# Fitting a nanobody to the antitoxin HicB

The surface this nanobody covers on HicB, an antitoxin from Rothia dentocariosa, runs from an acidic patch, along a strand, to the largely hydrophobic face of a helix. Every structure and binding verdict here is computed rather than measured.

Target sequence: MSIPREELYTYRVEWSEEDQEFVGTVAEFPSLSCLADSSLDALSGIQQVVLQAIGILGEEGKPVPEPYRLRQEPPTHSQDRFFGW

Starting nanobody: QVQLVESGGGLVQAGDSLRLSCAASGRTSSIRAMGWFRQALGKEREFVAVIRWSDGSTYYTDSVKGRFTISRDNAKNTVYLQMNSLKPEDTAVYYCARSNYNIGPFFSYEEFYNYWGQGTQVTVSS

Predicted structure:
């Protein structure tokens, strides 16, 4: 199976008062994040981290998370459901 | 500008101890992990040890467990590798590595480290 494009994952960038930096996160890889002094750099950084991670998982034959936006089942978390507002 | 400066390498005999240091400068508030990799002549660079900045957790490759200890001094943005009971197999160039990412279980993959030092030679004679 092909490895998903890293752009299809669910990214978020938020300001962290604790770190005094922007934090880039990705819902499908909850243990990964990137801190940067601009929101664009935080987004670019977390996307690069995900690109490397899915490449390694694919090379090792390990499961690669499917992007949530490509799944055809309803959201299972109340937070996911509230993305629709 | 981000820099990593290693020191403490040298020539020692089997059974000796050595302490490597690596001082980080530049954007130090963004450090999320620092660690050590090593490359023996004719081999690929391999993971040795890492310390996670958020909680001080440490991880080691199996061949050094019980002999090597990684530690940090947050005020100096410096990591140390205390190498005890050195063996000829530990002979390598030791590289300090730094990540600005929380990289979860990927801490042993060199692709996740943004910055690297120049390397310091450790030679252990029998």
């Amino acid at each position: 199976m092909s490895i998903p494009r890293e752009e299809l994952y669910t990214y978020r960038v938020e300001w962290s008062e604790e770190d005094q930096e922007f934090v880039g996160t990705v819902a499908e890889f909850p243990s990964l994040s990137c801190l940067a002094d601009s929101s664009l750099d935080a987004l670019s950084g977390i996307q690069q981290v995900v690109l490397q991670a899915i490449g390694i998982l694919g090379e090792e034959g390990k499961p690669v998370p499917e992007p949530y936006r490509l799944r055809q089942e309803p959201p299972t978390h109340s937070q996911d459901r509230f993305f629709g507002w | 500008q981000v820099q990593l400066v290693e020191s403490g390498g040298g020539l020692v005999q089997a059974g000796d101890s050595l302490r490597l240091s690596c001082a980080a400068s530049g954007r130090t508030s963004s450090i999320r992990a620092m660690g050590w990799f090593r490359q023996a002549l004719g081999k690929e660079r391999e993971f040795v040890a890492v310390i996670r900045w958020s909680d001080g957790s440490t991880y080691y490759t199996d061949s050094v467990k019980g002999r090597f200890t990684i530690s940090r001094d947050n005020a100096k943005n410096t990591v140390y590798l205390q190498m005890n009971s050195l063996k000829p197999e530990d002979t390598a160039v030791y590289y300090c590595a730094r990540s600005n990412y929380n990289i979860g279980p990927f801490f042993s993959y060199e692709e996740f480290y943004n910055y690297w030092g120049q390397g310091t030679q450790v030679t252990v004679s029998s």

Numbering runs sequentially along each chain, without an antibody scheme. In the binder's CDR1 loop, R27 forms salt bridges with target E21 and D37, and R32 with target D19. In its CDR3 loop, N102 hydrogen bonds to target S33, while binder Y101, F106, Y109 and F112 lie against the helix. Each candidate is made from the incumbent, the best design so far, and compared with it.

## Y101V and F106I

What do Y101V and F106I do to affinity?

Result: They reduce predicted affinity, and the starting design stays. Binder Y101 rests on target C34 and V49, and F106 on target L32, A53 and L57. The smaller, branched replacements may cover these surfaces poorly, but the candidate cannot be placed reliably, so its contacts are unknown.

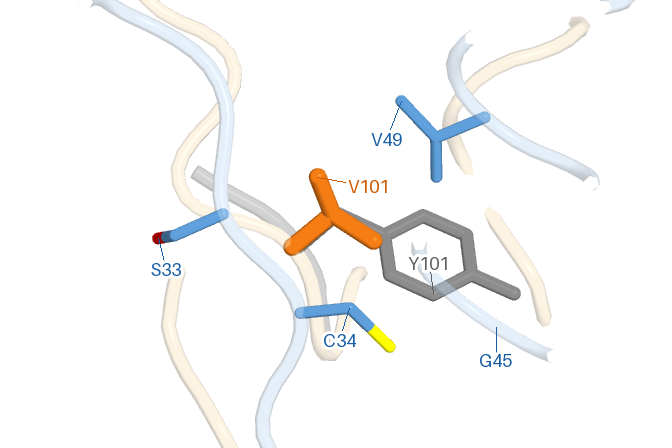
Y101V beside target C34 and V49, with the old side chain gray, the new one orange and target residues blue. Throughout, dashed lines are the polar contacts of just the one model drawn; the text goes by what most predictions agree on, which may be fewer bonds.

## S30D and Y101K

Say we engineer in S30D and Y101K. Gain, loss, or no real change?

Result: A large predicted gain, and both carry forward. Binder S30 only grazes target E21, whereas D30 settles against E21 and L35. K101 keeps tyrosine's contacts with target C34 and V49, plausibly through its hydrocarbon stem. Nearby, binder S29 gains a hydrogen bond to target E21, although Y109 and F112 lose some packing on the helix. CDR1 may sit better, but neither mutation can be credited alone.

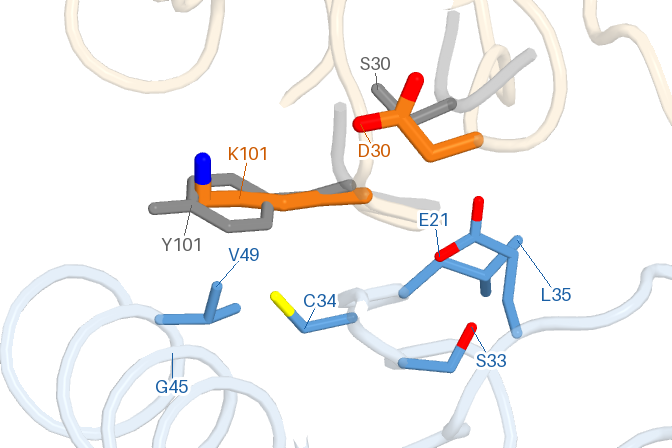
S30D and Y101K with target E21, C34, L35 and V49.

## S29R and R32K

Can we order S29R and R32K without losing binding?

Result: No, predicted binding drops sharply. Binder R29 loses serine's hydrogen bond to target E21, and K32 touches target L35 but no longer forms the salt bridge to D19. Binder D30 also loses its packing. Positive charge near an acidic patch apparently needs suitable geometry to be useful.

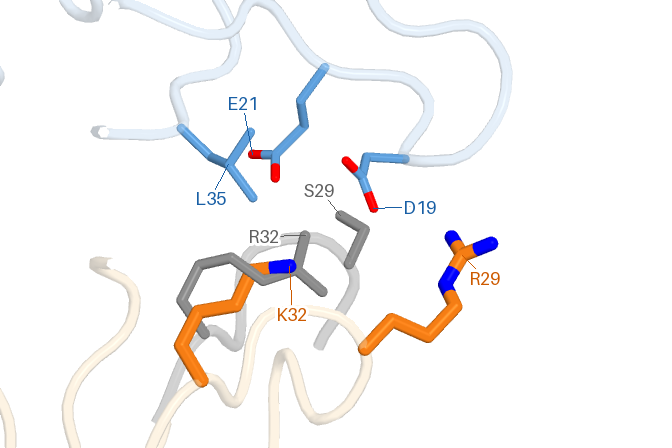
S29R and R32K near target D19, E21 and L35.

## S29N and F112Y

What is the expected effect of S29N with F112Y?

Result: Binding is expected to diminish greatly. In the incumbent, S29 bonds to target E21, and F112 lies on target V49, Q52 and I56. An added hydroxyl may be awkward to bury there, but without a dependable model of this complex, the cause stays open.

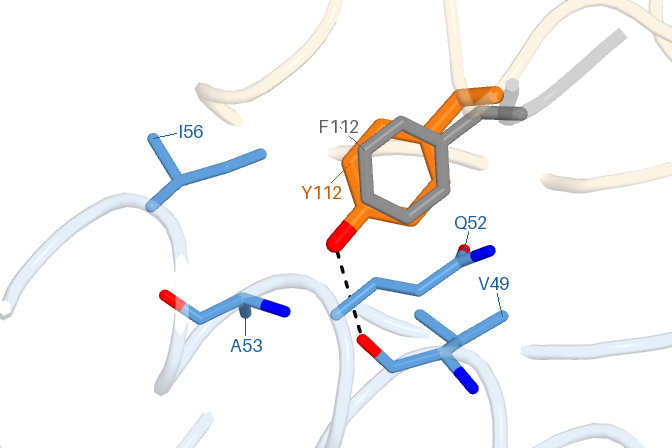
F112Y against target V49, Q52, A53 and I56.

## N100H and N102I

If we introduce N100H and N102I, does binding go down?

Result: Yes, steeply, in the prediction. Binder N100 and N102 pair backbone to backbone with target L35 and S33 respectively, and their side chains add hydrogen bonds. Isoleucine's side chain cannot do that, and histidine has a different shape. This may explain the loss, though the candidate's placement is uncertain.

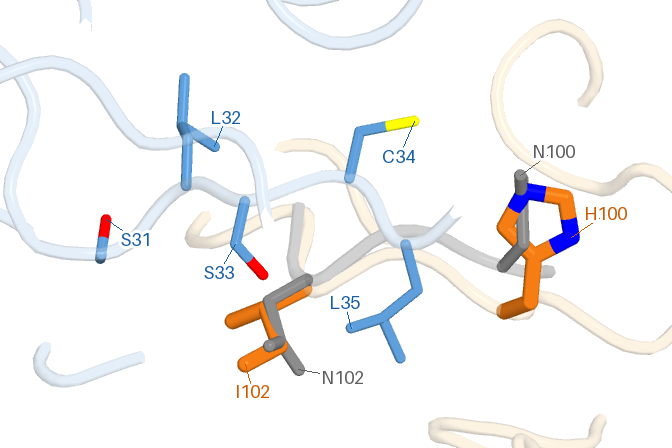
N100H and N102I along target S31 through L35.

## R32A and E111T

What do R32A and E111T do to affinity?

Result: They raise predicted affinity, giving a new incumbent. Binder A32 gives up the salt bridge to target D19 and merely brushes L35. In CDR3, T111 hydrogen bonds to target Q52, which glutamate hardly reaches. The bridge is dispensable in this pairing, although we cannot tell whether removing it helps.

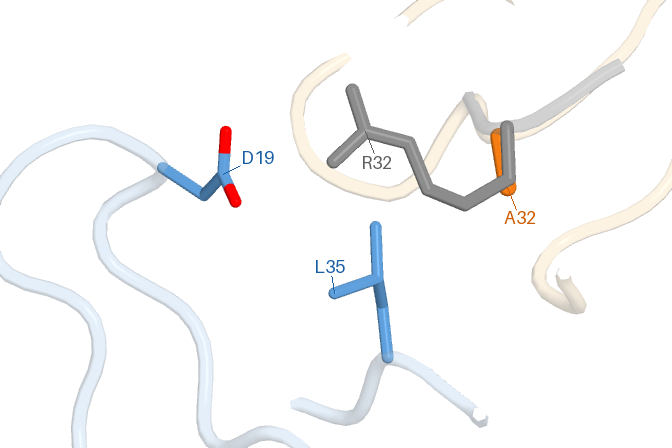
R32A beside target D19 and L35.

## K101L and F112L

Suppose we build in K101L and F112L. Gain, loss, or no change?

Result: A predicted loss. Binder L101 touches target C34 and V49 just as lysine does. L112 keeps target V49 and Q52 but loses I56, suggesting that the ring spans more of the helix. Losing lysine's charge could also matter.

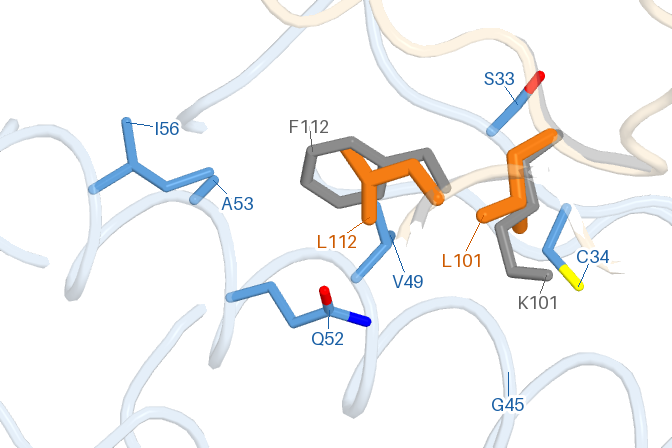
K101L and F112L with target C34, V49, Q52 and I56.

## Y109V and F112Y

Can we order Y109V and F112Y without losing binding?

Result: No, binding is predicted to fall a long way. Binder Y109 leans on target I56 and hydrogen bonds to E60, and valine has neither its reach nor its hydroxyl. No trustworthy arrangement emerges, as with the earlier F112Y candidate, which casts suspicion on that mutation without isolating it.

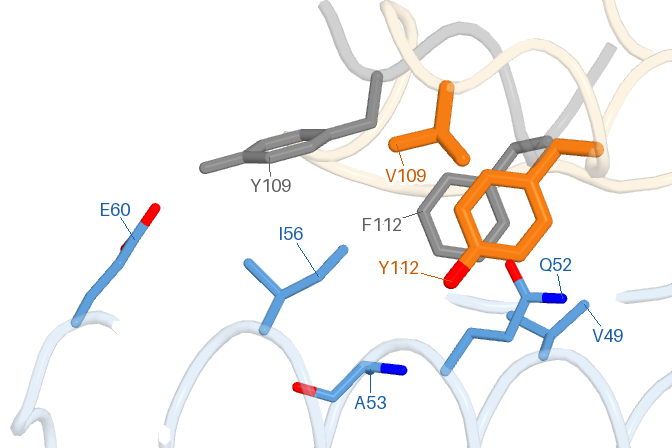
Y109V and F112Y facing target V49, Q52, I56 and E60.

## D30Y and P105A

In brief, what should we expect from D30Y and P105A?

Result: Much weaker predicted binding. Binder Y30 keeps target L35 but trades E21 for D19, and A105 loses proline's faint touch on target S31. Binder R27 also loses its salt bridges to target E21 and D37, perhaps because the bulky tyrosine displaces CDR1.

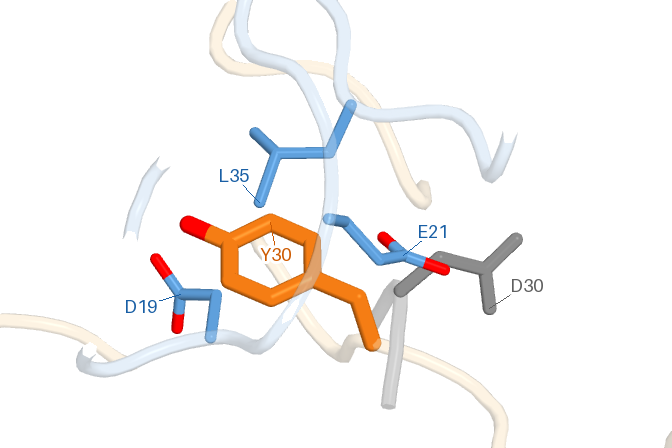
D30Y among target D19, E21 and L35.

## S29D and N100A

So if we introduce S29D and N100A, does binding go down?

Result: Yes, computed binding drops heavily. Aspartate puts negative charge where binder S29 bonds to the acidic target E21, and alanine removes the amide that binder N100 offers to the backbone of target L35. Either could hurt, but the modelled complex is too uncertain to say.

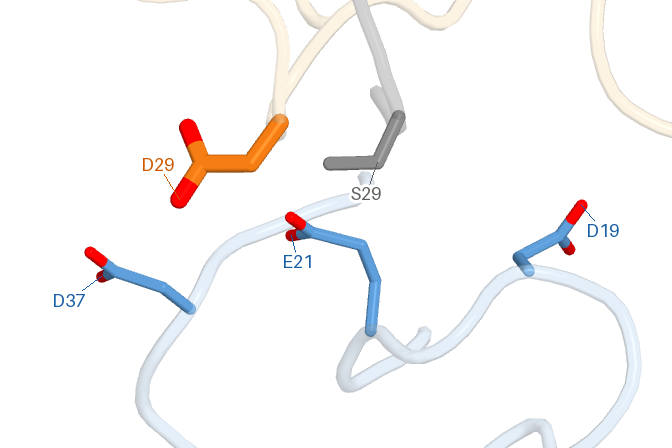
S29D near target D19, E21 and D37.

## F106L and Y109L

What happens to affinity with F106L and Y109L?

Result: Predicted affinity is greatly reduced. Binder F106 spans target L32, A53, I56 and L57, whereas leucine retains only A53. L109 keeps target I56 but loses the bond to E60. Despite some new packing elsewhere, binder N102 and T111 also lose hydrogen bonds. Hydrophobicity alone seems no substitute for these rings.

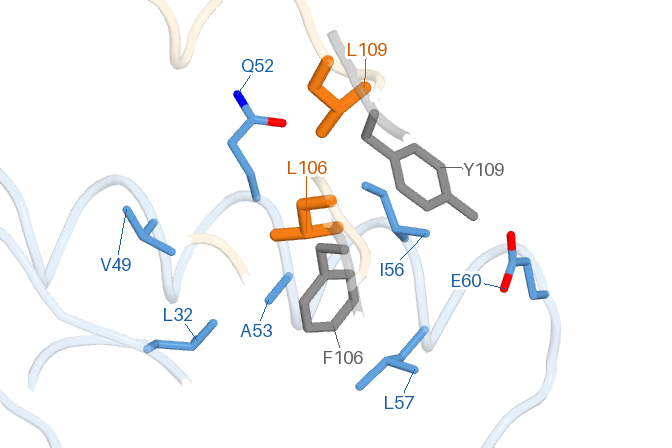
F106L and Y109L with target L32, A53, I56, L57 and E60.

## K101L and Y109W

Say we make K101L and Y109W. Gain, loss, or neither?

Result: A large predicted loss. Binder L101 again preserves contact with target C34 and V49, while W109 touches target I56 without bonding to E60. Valine, leucine and tryptophan all lack tyrosine's hydroxyl, so that bond probably matters, although none is tested alone.

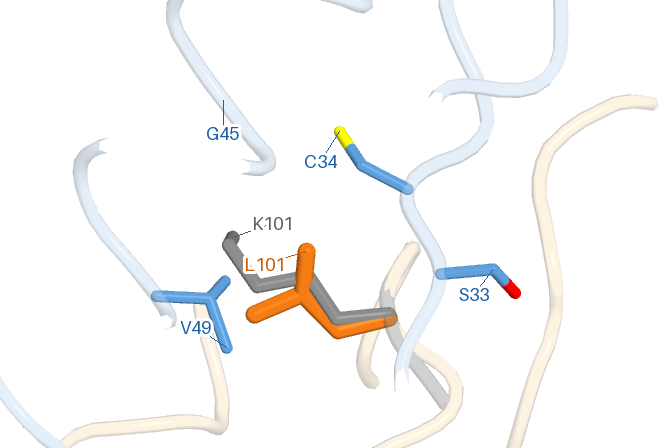
K101L beside target S33, C34, G45 and V49.

## N102D and F106Y

Can we order N102D and F106Y and count on keeping binding?

Result: No, modelled binding falls markedly. Binder D102 keeps the backbone pairing with target S33 but loses the side-chain bond, possibly because aspartate lacks asparagine's donor group. Y106 holds target L32, A53 and I56 but lets go of L57.

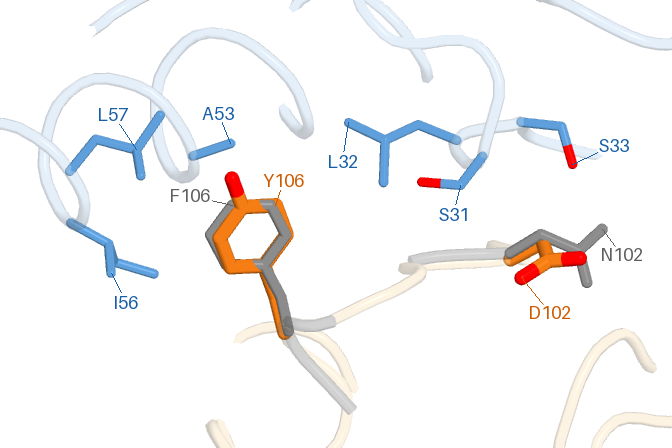
N102D and F106Y with target L32, S33, A53, I56 and L57.

## R27E and F112L

What effect is expected from R27E with F112L?

Result: Binding is expected to weaken severely. Binder E27 replaces the salt bridges to target E21 and D37 with a like charge near D37, and L112 touches only target Q52. F112L fares less badly alongside K101L, so charge repulsion probably adds to the damage.

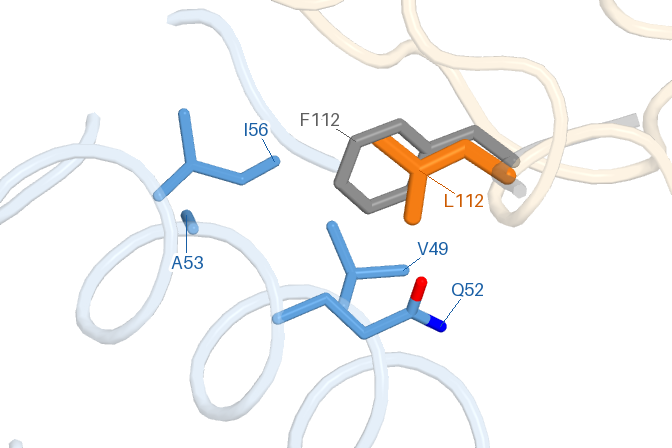
F112L facing target V49, Q52, A53 and I56.

## N100H and K101N

If we put in N100H and K101N, does binding go down?

Result: Yes, by a wide predicted margin. Binder H100 keeps the backbone pairing with target L35 but loses asparagine's side-chain bond, a plausible cost. N101 still touches target C34 and V49, so the contacts do not explain any share it has in the loss.

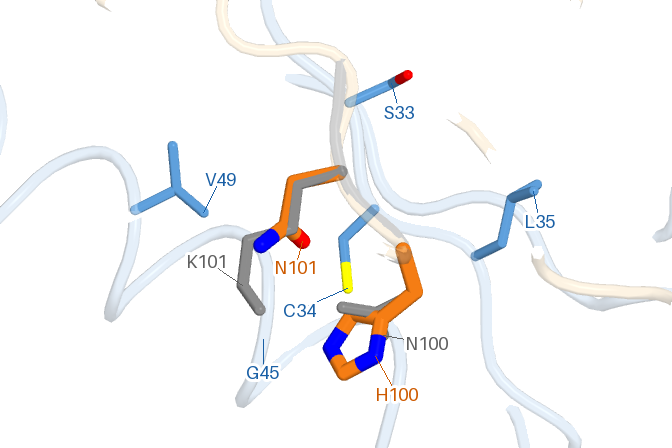
N100H and K101N beside target C34, L35 and V49.

## N102F and T111L

What do N102F and T111L do to affinity?

Result: They lower predicted affinity substantially. Binder F102 retains only the backbone bond to target S33, and L111 rests against target Q52 without hydrogen bonding. A new backbone bond between binder G104 and target S31 apparently cannot compensate for the lost polar contacts.

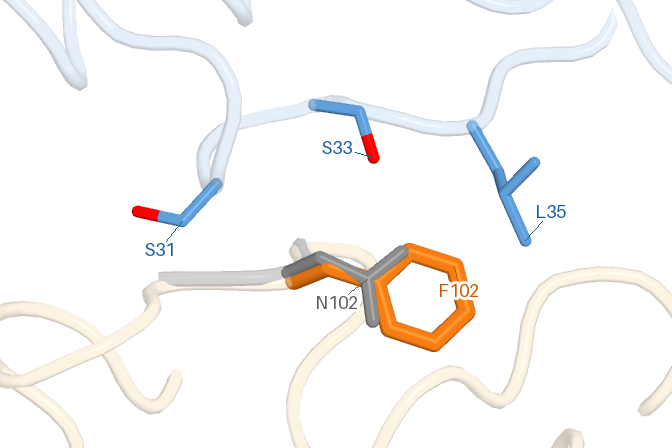
N102F near target S31, S33 and L35.

## G104P and F107Y

Say we engineer in G104P and F107Y. Gain, loss, or no real change?

Result: A predicted gain, and both are kept. Binder G104 only skims target S31 and L32, while P104 nestles against S31 and bonds to it through the backbone. Binder I103 gains contact with target L32. Neither ring at 107 touches the target consistently, so proline stiffening CDR3 is a tempting but unproven explanation.

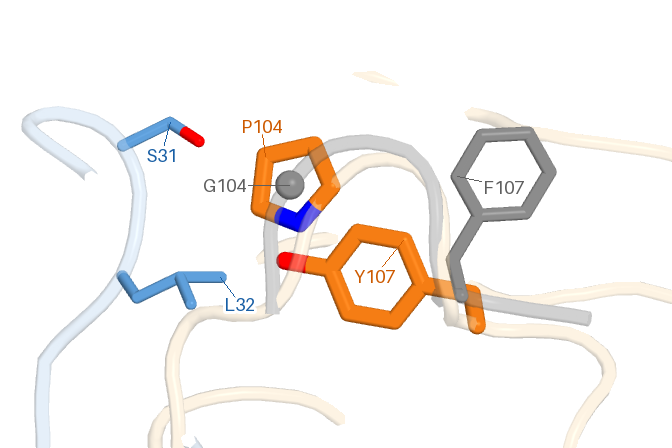
G104P and F107Y with target S31 and L32.

## The resulting design

The best design carries S30D, R32A, Y101K, G104P, F107Y and E111T. It is predicted to bind far better than the start, with a confidently modelled interface.

Final sequence: QVQLVESGGGLVQAGDSLRLSCAASGRTSDIAAMGWFRQALGKEREFVAVIRWSDGSTYYTDSVKGRFTISRDNAKNTVYLQMNSLKPEDTAVYYCARSNKNIPPFYSYETFYNYWGQGTQVTVSS

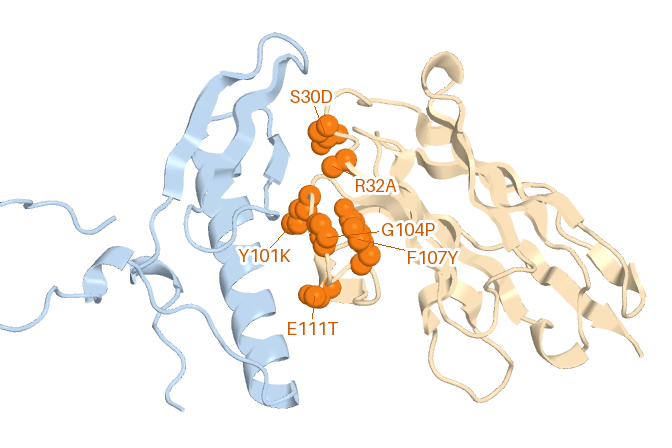
The final complex, with the target pale blue, the binder pale orange and side chains that differ from the start as orange spheres.

## What does HicB want from a binder?

Since the mutations come in pairs, preferences at single positions are inferences. On the helix, the predictions favor phenylalanine at binder 106 and 112 for broad hydrophobic coverage, and tyrosine at 109 to reach target E60. They also favor binder K101 against target C34 and V49, and T111 beside target Q52, a packing contact in the final model.

Along the strand and adjoining loop, they favor asparagines at binder 100 and 102, which reinforce backbone pairing with side-chain bonds, and proline at 104. At the acidic patch, they favor arginine at binder 27, a small hydroxyl at 29 and aspartate at 30, while 32 can be alanine.

The predictions argue against shrinking the binder's contacting rings, adding hydroxyls at 106 or 112, placing tryptophan at 109, replacing either asparagine, enlarging 29 or 30 beyond serine and aspartate, or reversing the charge at 27.